# Reading a minibinder's interface with an SRPBCC family protein

The starting design is a 66-residue minibinder that lays an opening loop and two helices against its target, an SRPBCC family protein from Lactobacillaceae. Every structure and binding outcome here is computed rather than measured.

Target sequence: MSEILFQNHVLTRAPQQRLQTILSNPETLRLWDNEITQIAAVGNGVDITRQAPALNTHEHLTVTASANQVIYHSQDGNLAYQLTFTLSGVDNQTTLTETLTVPATAGNLVPLNLLAPIAKHAFAQKLAALVALAESDWEVSD

Starting binder: MEFRFTLEDLDRILRELREAREEAERRYAGDRNNPEYRKKKRLLRQIIKIIEEKKKKAKKKKKKKQ

Co-folded model of the target and the binder:
């Protein structure tokens, strides 16, 4: 059983399809998650190394993607998690909701009421970088 | 969506995290090789380091502003 740890919401002028393209390719994480020092395709996903201190200095991440949703499934780290990006485009705006879920047993390792605000803040910073990347014309083909 | 911590918030979070670490140390005092304890210790250590770094950065910004 999984529990929602936090949700973050952002409104952006970037098109839904551009966000979906960036998110569905996990190797682009290096462009908007500045903790990552190495990312490499391995098997059905990517192996990620992050500079310390980080919750998961090493993890394996796989991706499930559709037009309006991208889900990251993280394993092999200190704390397994699922990060769901839900996209909705109206007019010239995209609403992006980022939802992090953890196994219900994560509370046996760390108090979730303490983890939630820490993680929410850290992921909100990465989310802002994602939005900045998506709003730029740099390096992403049209 | 921006989520901001004051220095007071960070201090409170650190106290609670350190208390959780101490409680785990007491609970497993006779079983320090327990895999559950080692995983819990490792995770709490990383979270405490993250908050300590945030606190250091916040203090530097406040001193610069003064």
């Amino acid at each position: 059983m999984s529990e929602i740890l936090f949700q973050n919401h952002v409104l952006t002028r970037a098109p839904q399809q551009r966000l979906q393209t960036i998110l569905s390719n996990p190797e682009t994480l290096r462009l908007w998650d500045n903790e990552i020092t190495q990312i490499a395709a391995v098997g059905n996903g990517v192996d990620i190394t992050r500079q310390a201190p980080a919750l998961n200095t090493h993890e394996h991440l796989t991706v499930t993607a559709s037009a309006n949703q991208v889900i990251y499934h993280s394993q092999d780290g200190n704390l397994a998690y699922q990060l769901t990006f839900t996209l909705s485009g109206v007019d010239n705006q995209t609403t992006l909701t980022e939802t992090l879920t953890v196994p219900a047993t994560a509370g046996n390792l760390v108090p979730l009421n303490l983890l939630a605000p820490i993680a929410k803040h850290a992921f909100a910073q990465k989310l802002a970088a994602l939005v900045a990347l998506a709003e730029s014309d740099w390096e992403v083909s049209d | 969506m921006e989520f901001r911590f004051t220095l007071e918030d960070l201090d409170r979070i650190l106290r609670e995290l350190r208390e959780a670490r101490e409680e785990a140390e007491r609970r497993y005092a006779g079983d320090r090789n327990n895999p559950e304890y080692r995983k819990k210790k490792r995770l709490l250590r990383q979270i405490i380091k993250i908050i300590e770094e945030k606190k250091k950065k916040a203090k530097k910004k406040k001193k610069k502003k003064q």

The binder's loop lies by target P117 and H121, while helix 1 meets target P111, L114 and I118. Helix 2 supplies most of the interface, running from target N78, L109 and V110 to the target loop at P53, A54 and L55, and also reaching I118 and H121. Each variant is made from, and compared with, the best design so far, called the current lead.

## 1. L43E

Binder L43, in helix 2, rests against target L109 and V110. What happens if it becomes glutamate?

The swap is predicted to be severely damaging, and no reliable binding arrangement emerges. The likely cost is placing a charge against hydrophobic side chains, which cannot replace the water it gives up.

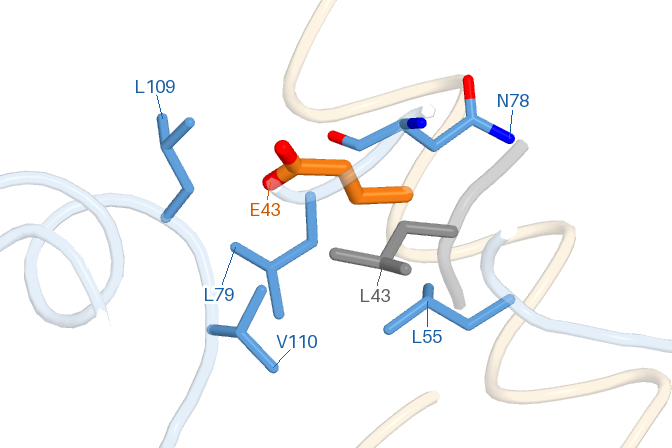
L43E near target L109 and V110, with the old side chain gray, the new one orange and target residues blue. The close-ups each come from a single predicted structure, whose polar contacts are dashed; the text follows the consensus of the predictions, so the two can differ.

## 2. I13M/K40Y/L43Y

Binder I13, in helix 1, touches target I118; in helix 2, K40 meets L109, and L43 meets L109 and V110. How do a methionine and two tyrosines fare in their places?

Together they are predicted to be very damaging, leaving the binder without a dependable placement. The rings may crowd the surface near L109, but no single swap can be blamed.

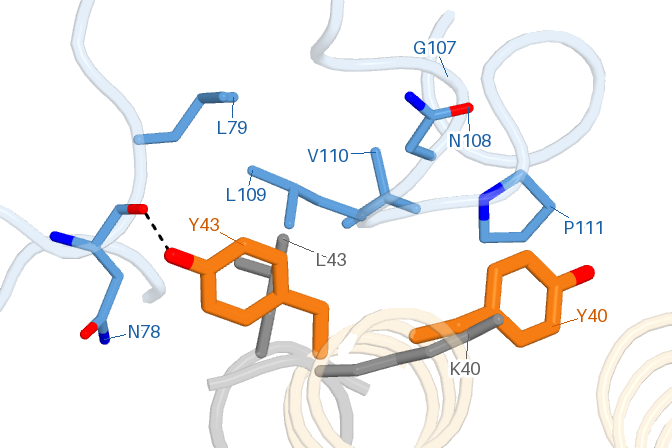
L43Y and K40Y beside target N78, L109 and V110.

## 3. F3L

In the binder's loop, F3 leans on target H121 and hydrogen-bonds to it through the backbone. Does trading its ring for leucine matter?

Leucine is predicted to be tolerated, and the starting design remains the current lead. L3 keeps the backbone bond and turns to target P117 and K120, while binder K40 gains a hydrogen bond to the backbone of target N108. The ring appears dispensable.

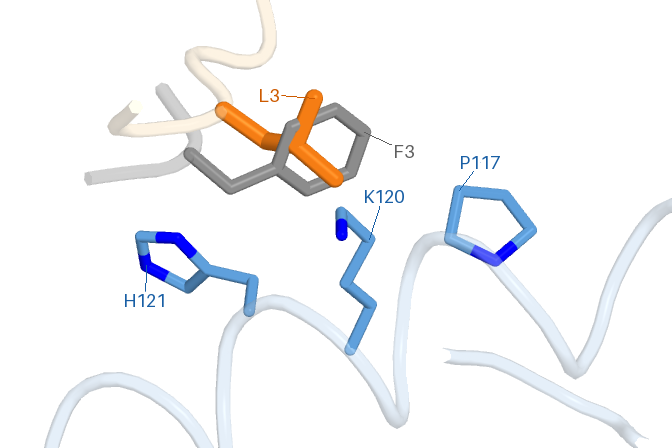
F3L with target P117, K120 and H121.

## 4. Q46S

Binder Q46, in helix 2, only grazes target P53, A54 and N78. What comes of shortening it to serine?

The change is predicted to be advantageous, and this variant becomes the current lead. S46 still brushes P53 and A54 but no longer reaches N78. The contacts do not explain the gain, though a shorter side chain may be easier to accommodate.

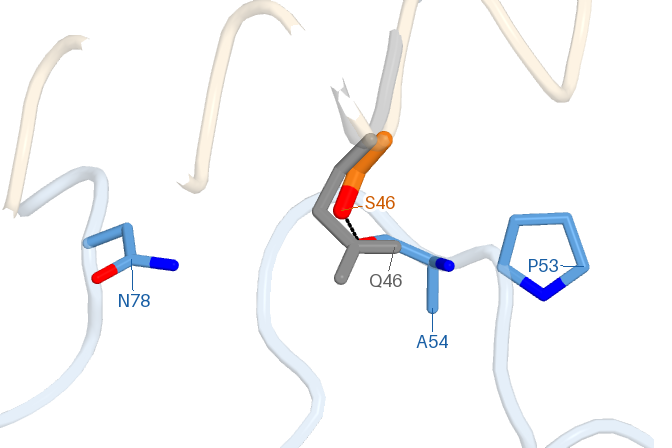
Q46S near target P53, A54 and N78.

## 5. L43V

Binder L43 now sits against target N78, L109 and V110. How does the smaller, branched valine compare?

Valine is predicted to be advantageous and joins Q46S in the current lead. V43 keeps those neighbors and adds target L55, which binder I47 releases. Binder F5 reaches target I118, and binder K39 hydrogen-bonds to the backbone of N78. A compact side chain probably lets the helix settle better, without glutamate's burden of charge.

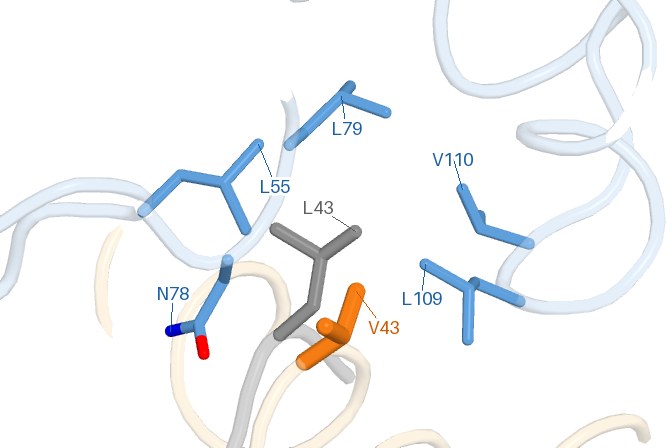
L43V among target L55, N78, L109 and V110.

## 6. R4P

Binder loop residue R4 makes only glancing contact with target H121. What does proline, with its restricted backbone, do here?

It is predicted to be tolerated, but is not carried forward. P4 rests on H121, binder M1 meets target A124, and binder S46 and I47 meet L55. Extra contacts evidently need not add up to a better design.

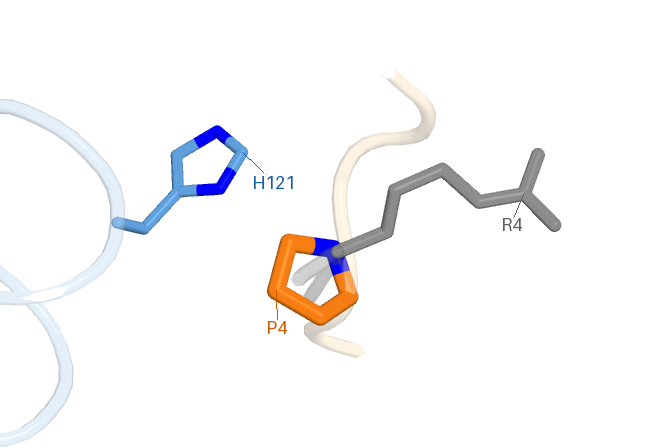
R4P beside target H121.

## 7. E25R

Binder E25, in helix 1, has no lasting contact with the target. What follows from reversing its charge?

The reversal is predicted to be neutral, so the current lead stands. R25 also stays clear of the target, which probably explains the indifference, although binder M1 picks up target A124 and L127.

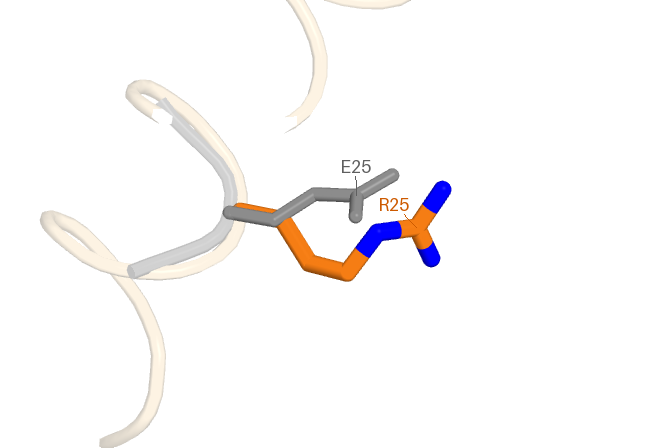
E25R, with no target residue close enough to be drawn.

## 8. F5Y

The ring of binder loop residue F5 lies against target P117, I118 and H121. What is the effect of adding a hydroxyl?

Tyrosine is predicted to be damaging, and F5 stays. Y5 hydrogen-bonds to the backbone of P117 and I118 and still lies against P117 and H121, but both it and binder I13 lose their packing against I118. The new bonds seem a poor exchange for that hydrophobic cover.

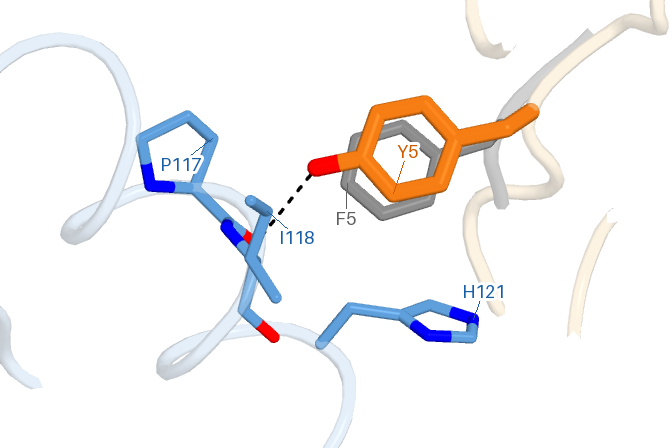
F5Y with target P117, I118 and H121.

## 9. I50A

Binder I50, in helix 2, covers target P53 and A54. What if it is trimmed to alanine?

This is predicted to be highly damaging. A50 merely skims P53, and binder K39 loses its bond to the N78 backbone, although binder I47 regains target L55. A methyl group is probably too short to fill the space against this target loop.

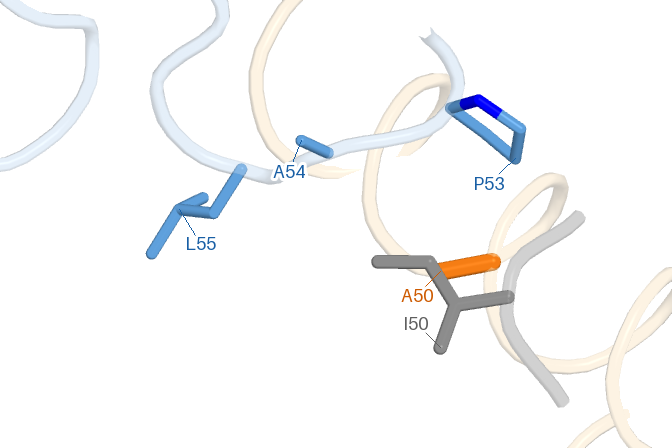
I50A beside target P53, A54 and L55.

## 10. F3N/L44D/I50Y

Binder F3 bonds through its backbone to target H121, while in helix 2, L44 touches V110 and I50 touches P53 and A54. What do asparagine, aspartate and tyrosine do together?

The combination is predicted to be strongly damaging, and the binder shifts. N3 keeps the backbone bond, D44 only grazes L109, and Y50 meets A54. Binder I47 and I51 reach target L115, but K39 and R42 lose their bonds to target N78. Aspartate beside a hydrophobic patch is a plausible culprit, though its effect is not isolated.

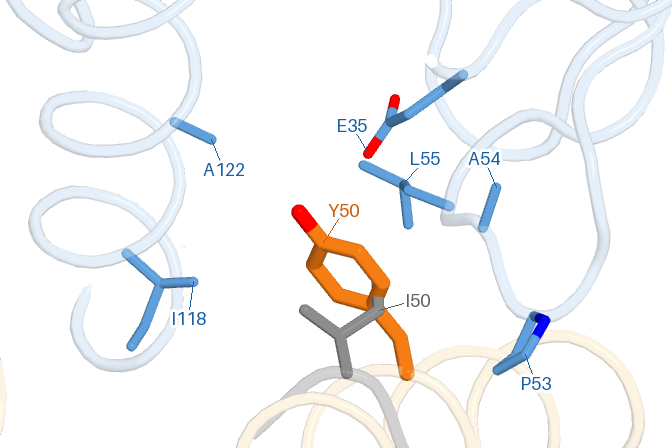
I50Y near target P53, A54 and L55.

## 11. A20S

Binder A20, in helix 1, lightly brushes target P111. Does serine make a difference?

The swap is predicted to be tolerated, with no gain to carry forward. S20 brushes P111 just as lightly, suggesting an edge position with room for a small polar group.

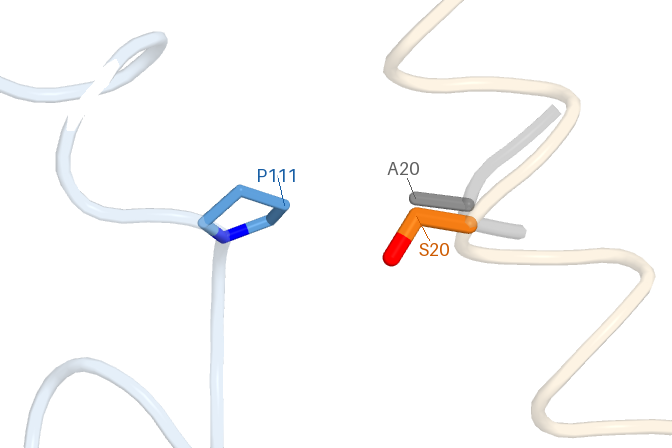
A20S beside target P111.

## 12. K49R

Binder K49, in helix 2, lies along target P53. How does arginine compare?

The predicted effect is neutral, and lysine stays. R49 keeps the P53 contact, presumably because either side chain can lay its hydrocarbon stem against the proline ring.

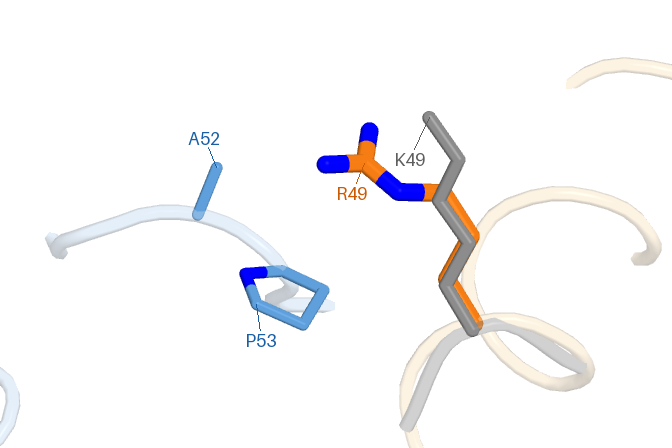
K49R with target A52 and P53.

## 13. L17N/K40L/L44E

Binder L17, in helix 1, meets target L114, while K40 meets L109 and L44 meets V110. What happens when the leucines turn polar and the lysine turns hydrophobic?

The variant is predicted to be severely damaging, with no trustworthy placement on the target. Losing the leucines probably strips hydrophobic cover from L114 and V110, though the three effects cannot be separated.

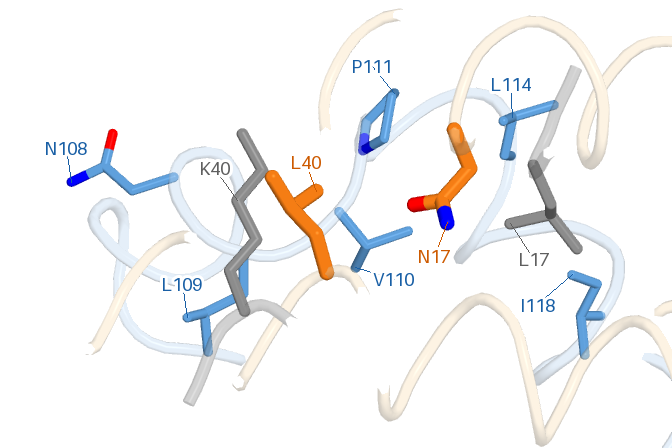
K40L and L17N, laid onto the earlier design's pose, near target L109, V110 and L114.

## 14. R12E/I47F/I51V

Binder R12, in helix 1, has no persistent target partner; in helix 2, I47 touches V110 and I51 touches I118. What comes of reversing the first one's charge, enlarging the second and shrinking the third?

The set is predicted to be advantageous, and all three swaps enter the current lead. F47 spans target V110, L114, L115 and I118, V51 keeps I118, and E12 remains unengaged. Binder I50 takes over target L55 from V43, while binder F3 gains K120 and K54 gains I118. The ring plausibly fills a hydrophobic hollow, with valine making room, but the credit belongs to the set.

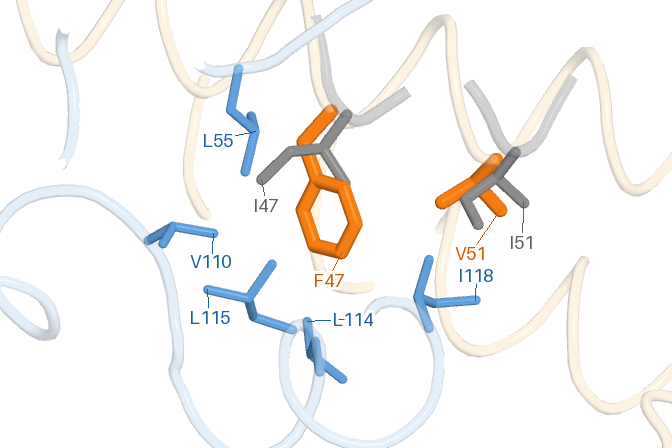
I47F and I51V among target V110, L114, L115 and I118.

## 15. E53R

Binder E53, in helix 2, rests against target P53. Does the sign of its charge matter?

Arginine is predicted to be tolerated, leaving the current lead unchanged. Binder R53 touches the same proline, so this contact probably depends on the stem more than the charged tip.

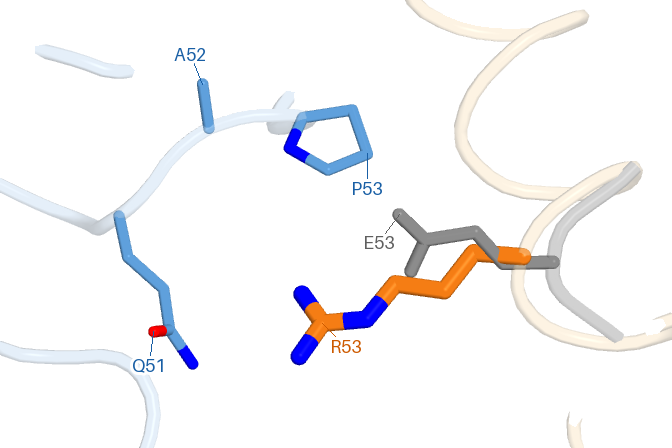
E53R near target Q51, A52 and P53.

## 16. K54D

Binder K54, in helix 2, lies against target I118 and hydrogen-bonds to H121. How does a short, acidic aspartate fare?

It is predicted to be very damaging. D54 still bonds to H121 but loses I118, as does binder F5. Binder K39 loses its N78 backbone bond and V43 loses V110, although L17 gains target I118 and F47 gains L55. Lysine's reach, its charge or both seem to help seat the wider interface.

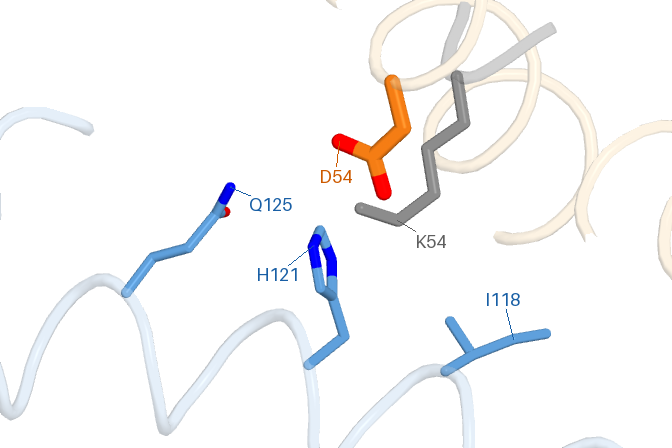
K54D with target I118, H121 and Q125.

## 17. F3V

Binder F3 now leans on target K120. What happens with valine in this loop position?

The prediction is that valine is tolerated, and F3 is retained. V3 rests against H121 and bonds to it through the backbone. As with leucine, a bond that needs no particular side chain may make the position forgiving.

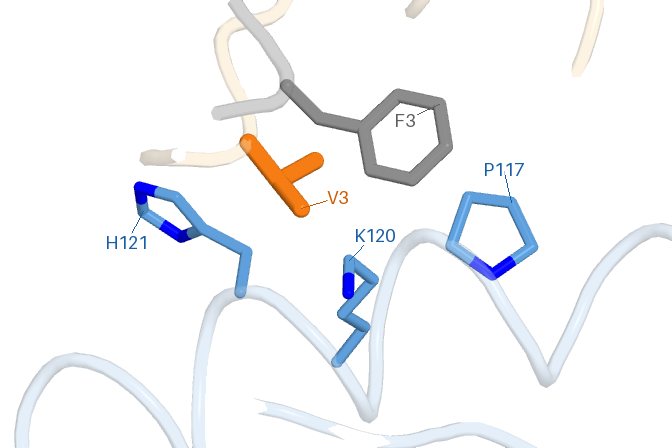
F3V beside target P117, K120 and H121.

## 18. L44W

Binder L44 sits against target V110. What does the much larger tryptophan bring?

This swap is predicted to be damaging. W44 keeps V110 and adds a hydrogen bond to the backbone of target L109, so the contacts do not account for the decline. The bulky ring may simply fit awkwardly.

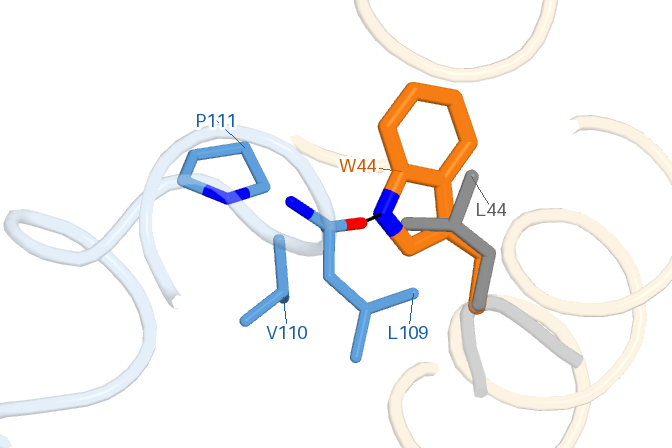
L44W near target L109, V110 and P111.

## 19. L10I/K40S/R42S

Binder L10, in helix 1, skims target I118. In helix 2, K40 touches L109 and bonds to the N108 backbone, while R42 bonds to N78. What follows from an isoleucine and two serines?

The trio is predicted to be highly damaging. I10 has no stable target contact, S40 touches L109 and bonds to its backbone, and S42 still bonds to N78. Binder A20 gains target P111, but V43 loses L109. Short serines may hold the helix less favorably, though L10I could also contribute.

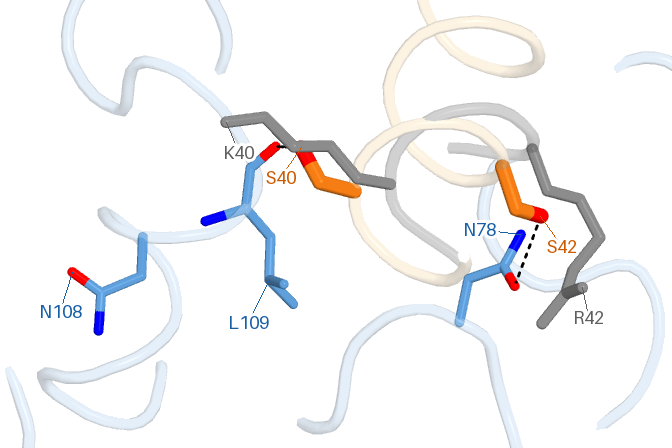
K40S and R42S with target N78, N108 and L109.

## What this target wants

The best design overall carries R12E/L43V/Q46S/I47F/I51V. It is predicted to be far better than the start, with a confidently modelled interface.

Final binder: MEFRFTLEDLDEILRELREAREEAERRYAGDRNNPEYRKKKRVLRSFIKIVEEKKKKAKKKKKKKQ

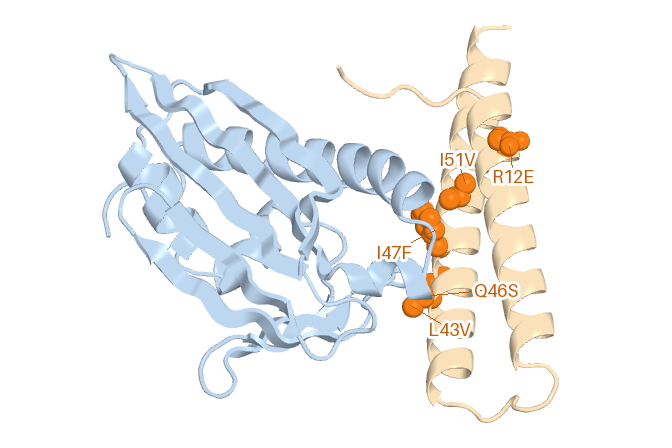
The final complex, with the target pale blue, the binder pale orange and side chains that differ from the start as orange spheres.

The predictions favor a well-fitted hydrophobic face over target L109, V110, L114, L115 and I118. On the binder, that means compact valine at 43, leucine at 44, and phenylalanine at 47 alongside valine at 51, supported by F5, I13 and L17. Against the target's P53 loop, they favor isoleucine's bulk at binder position 50 and a small serine at 46.

Around that face, they favor lysine at binder position 54, reaching target I118 and H121. The long, basic K39, K40 and R42 supply hydrogen bonds to target N78 and N108, though none is tested alone. Binder positions 3, 4, 20, 25, 49 and 53 show some freedom.

The predictions argue against acidic residues at 43 and 54, and probably at 44, and against tryptophan at 44, tyrosine at 5 and alanine at 50. Above all, they favor keeping the hydrophobic fit over trading it for an extra hydrogen bond.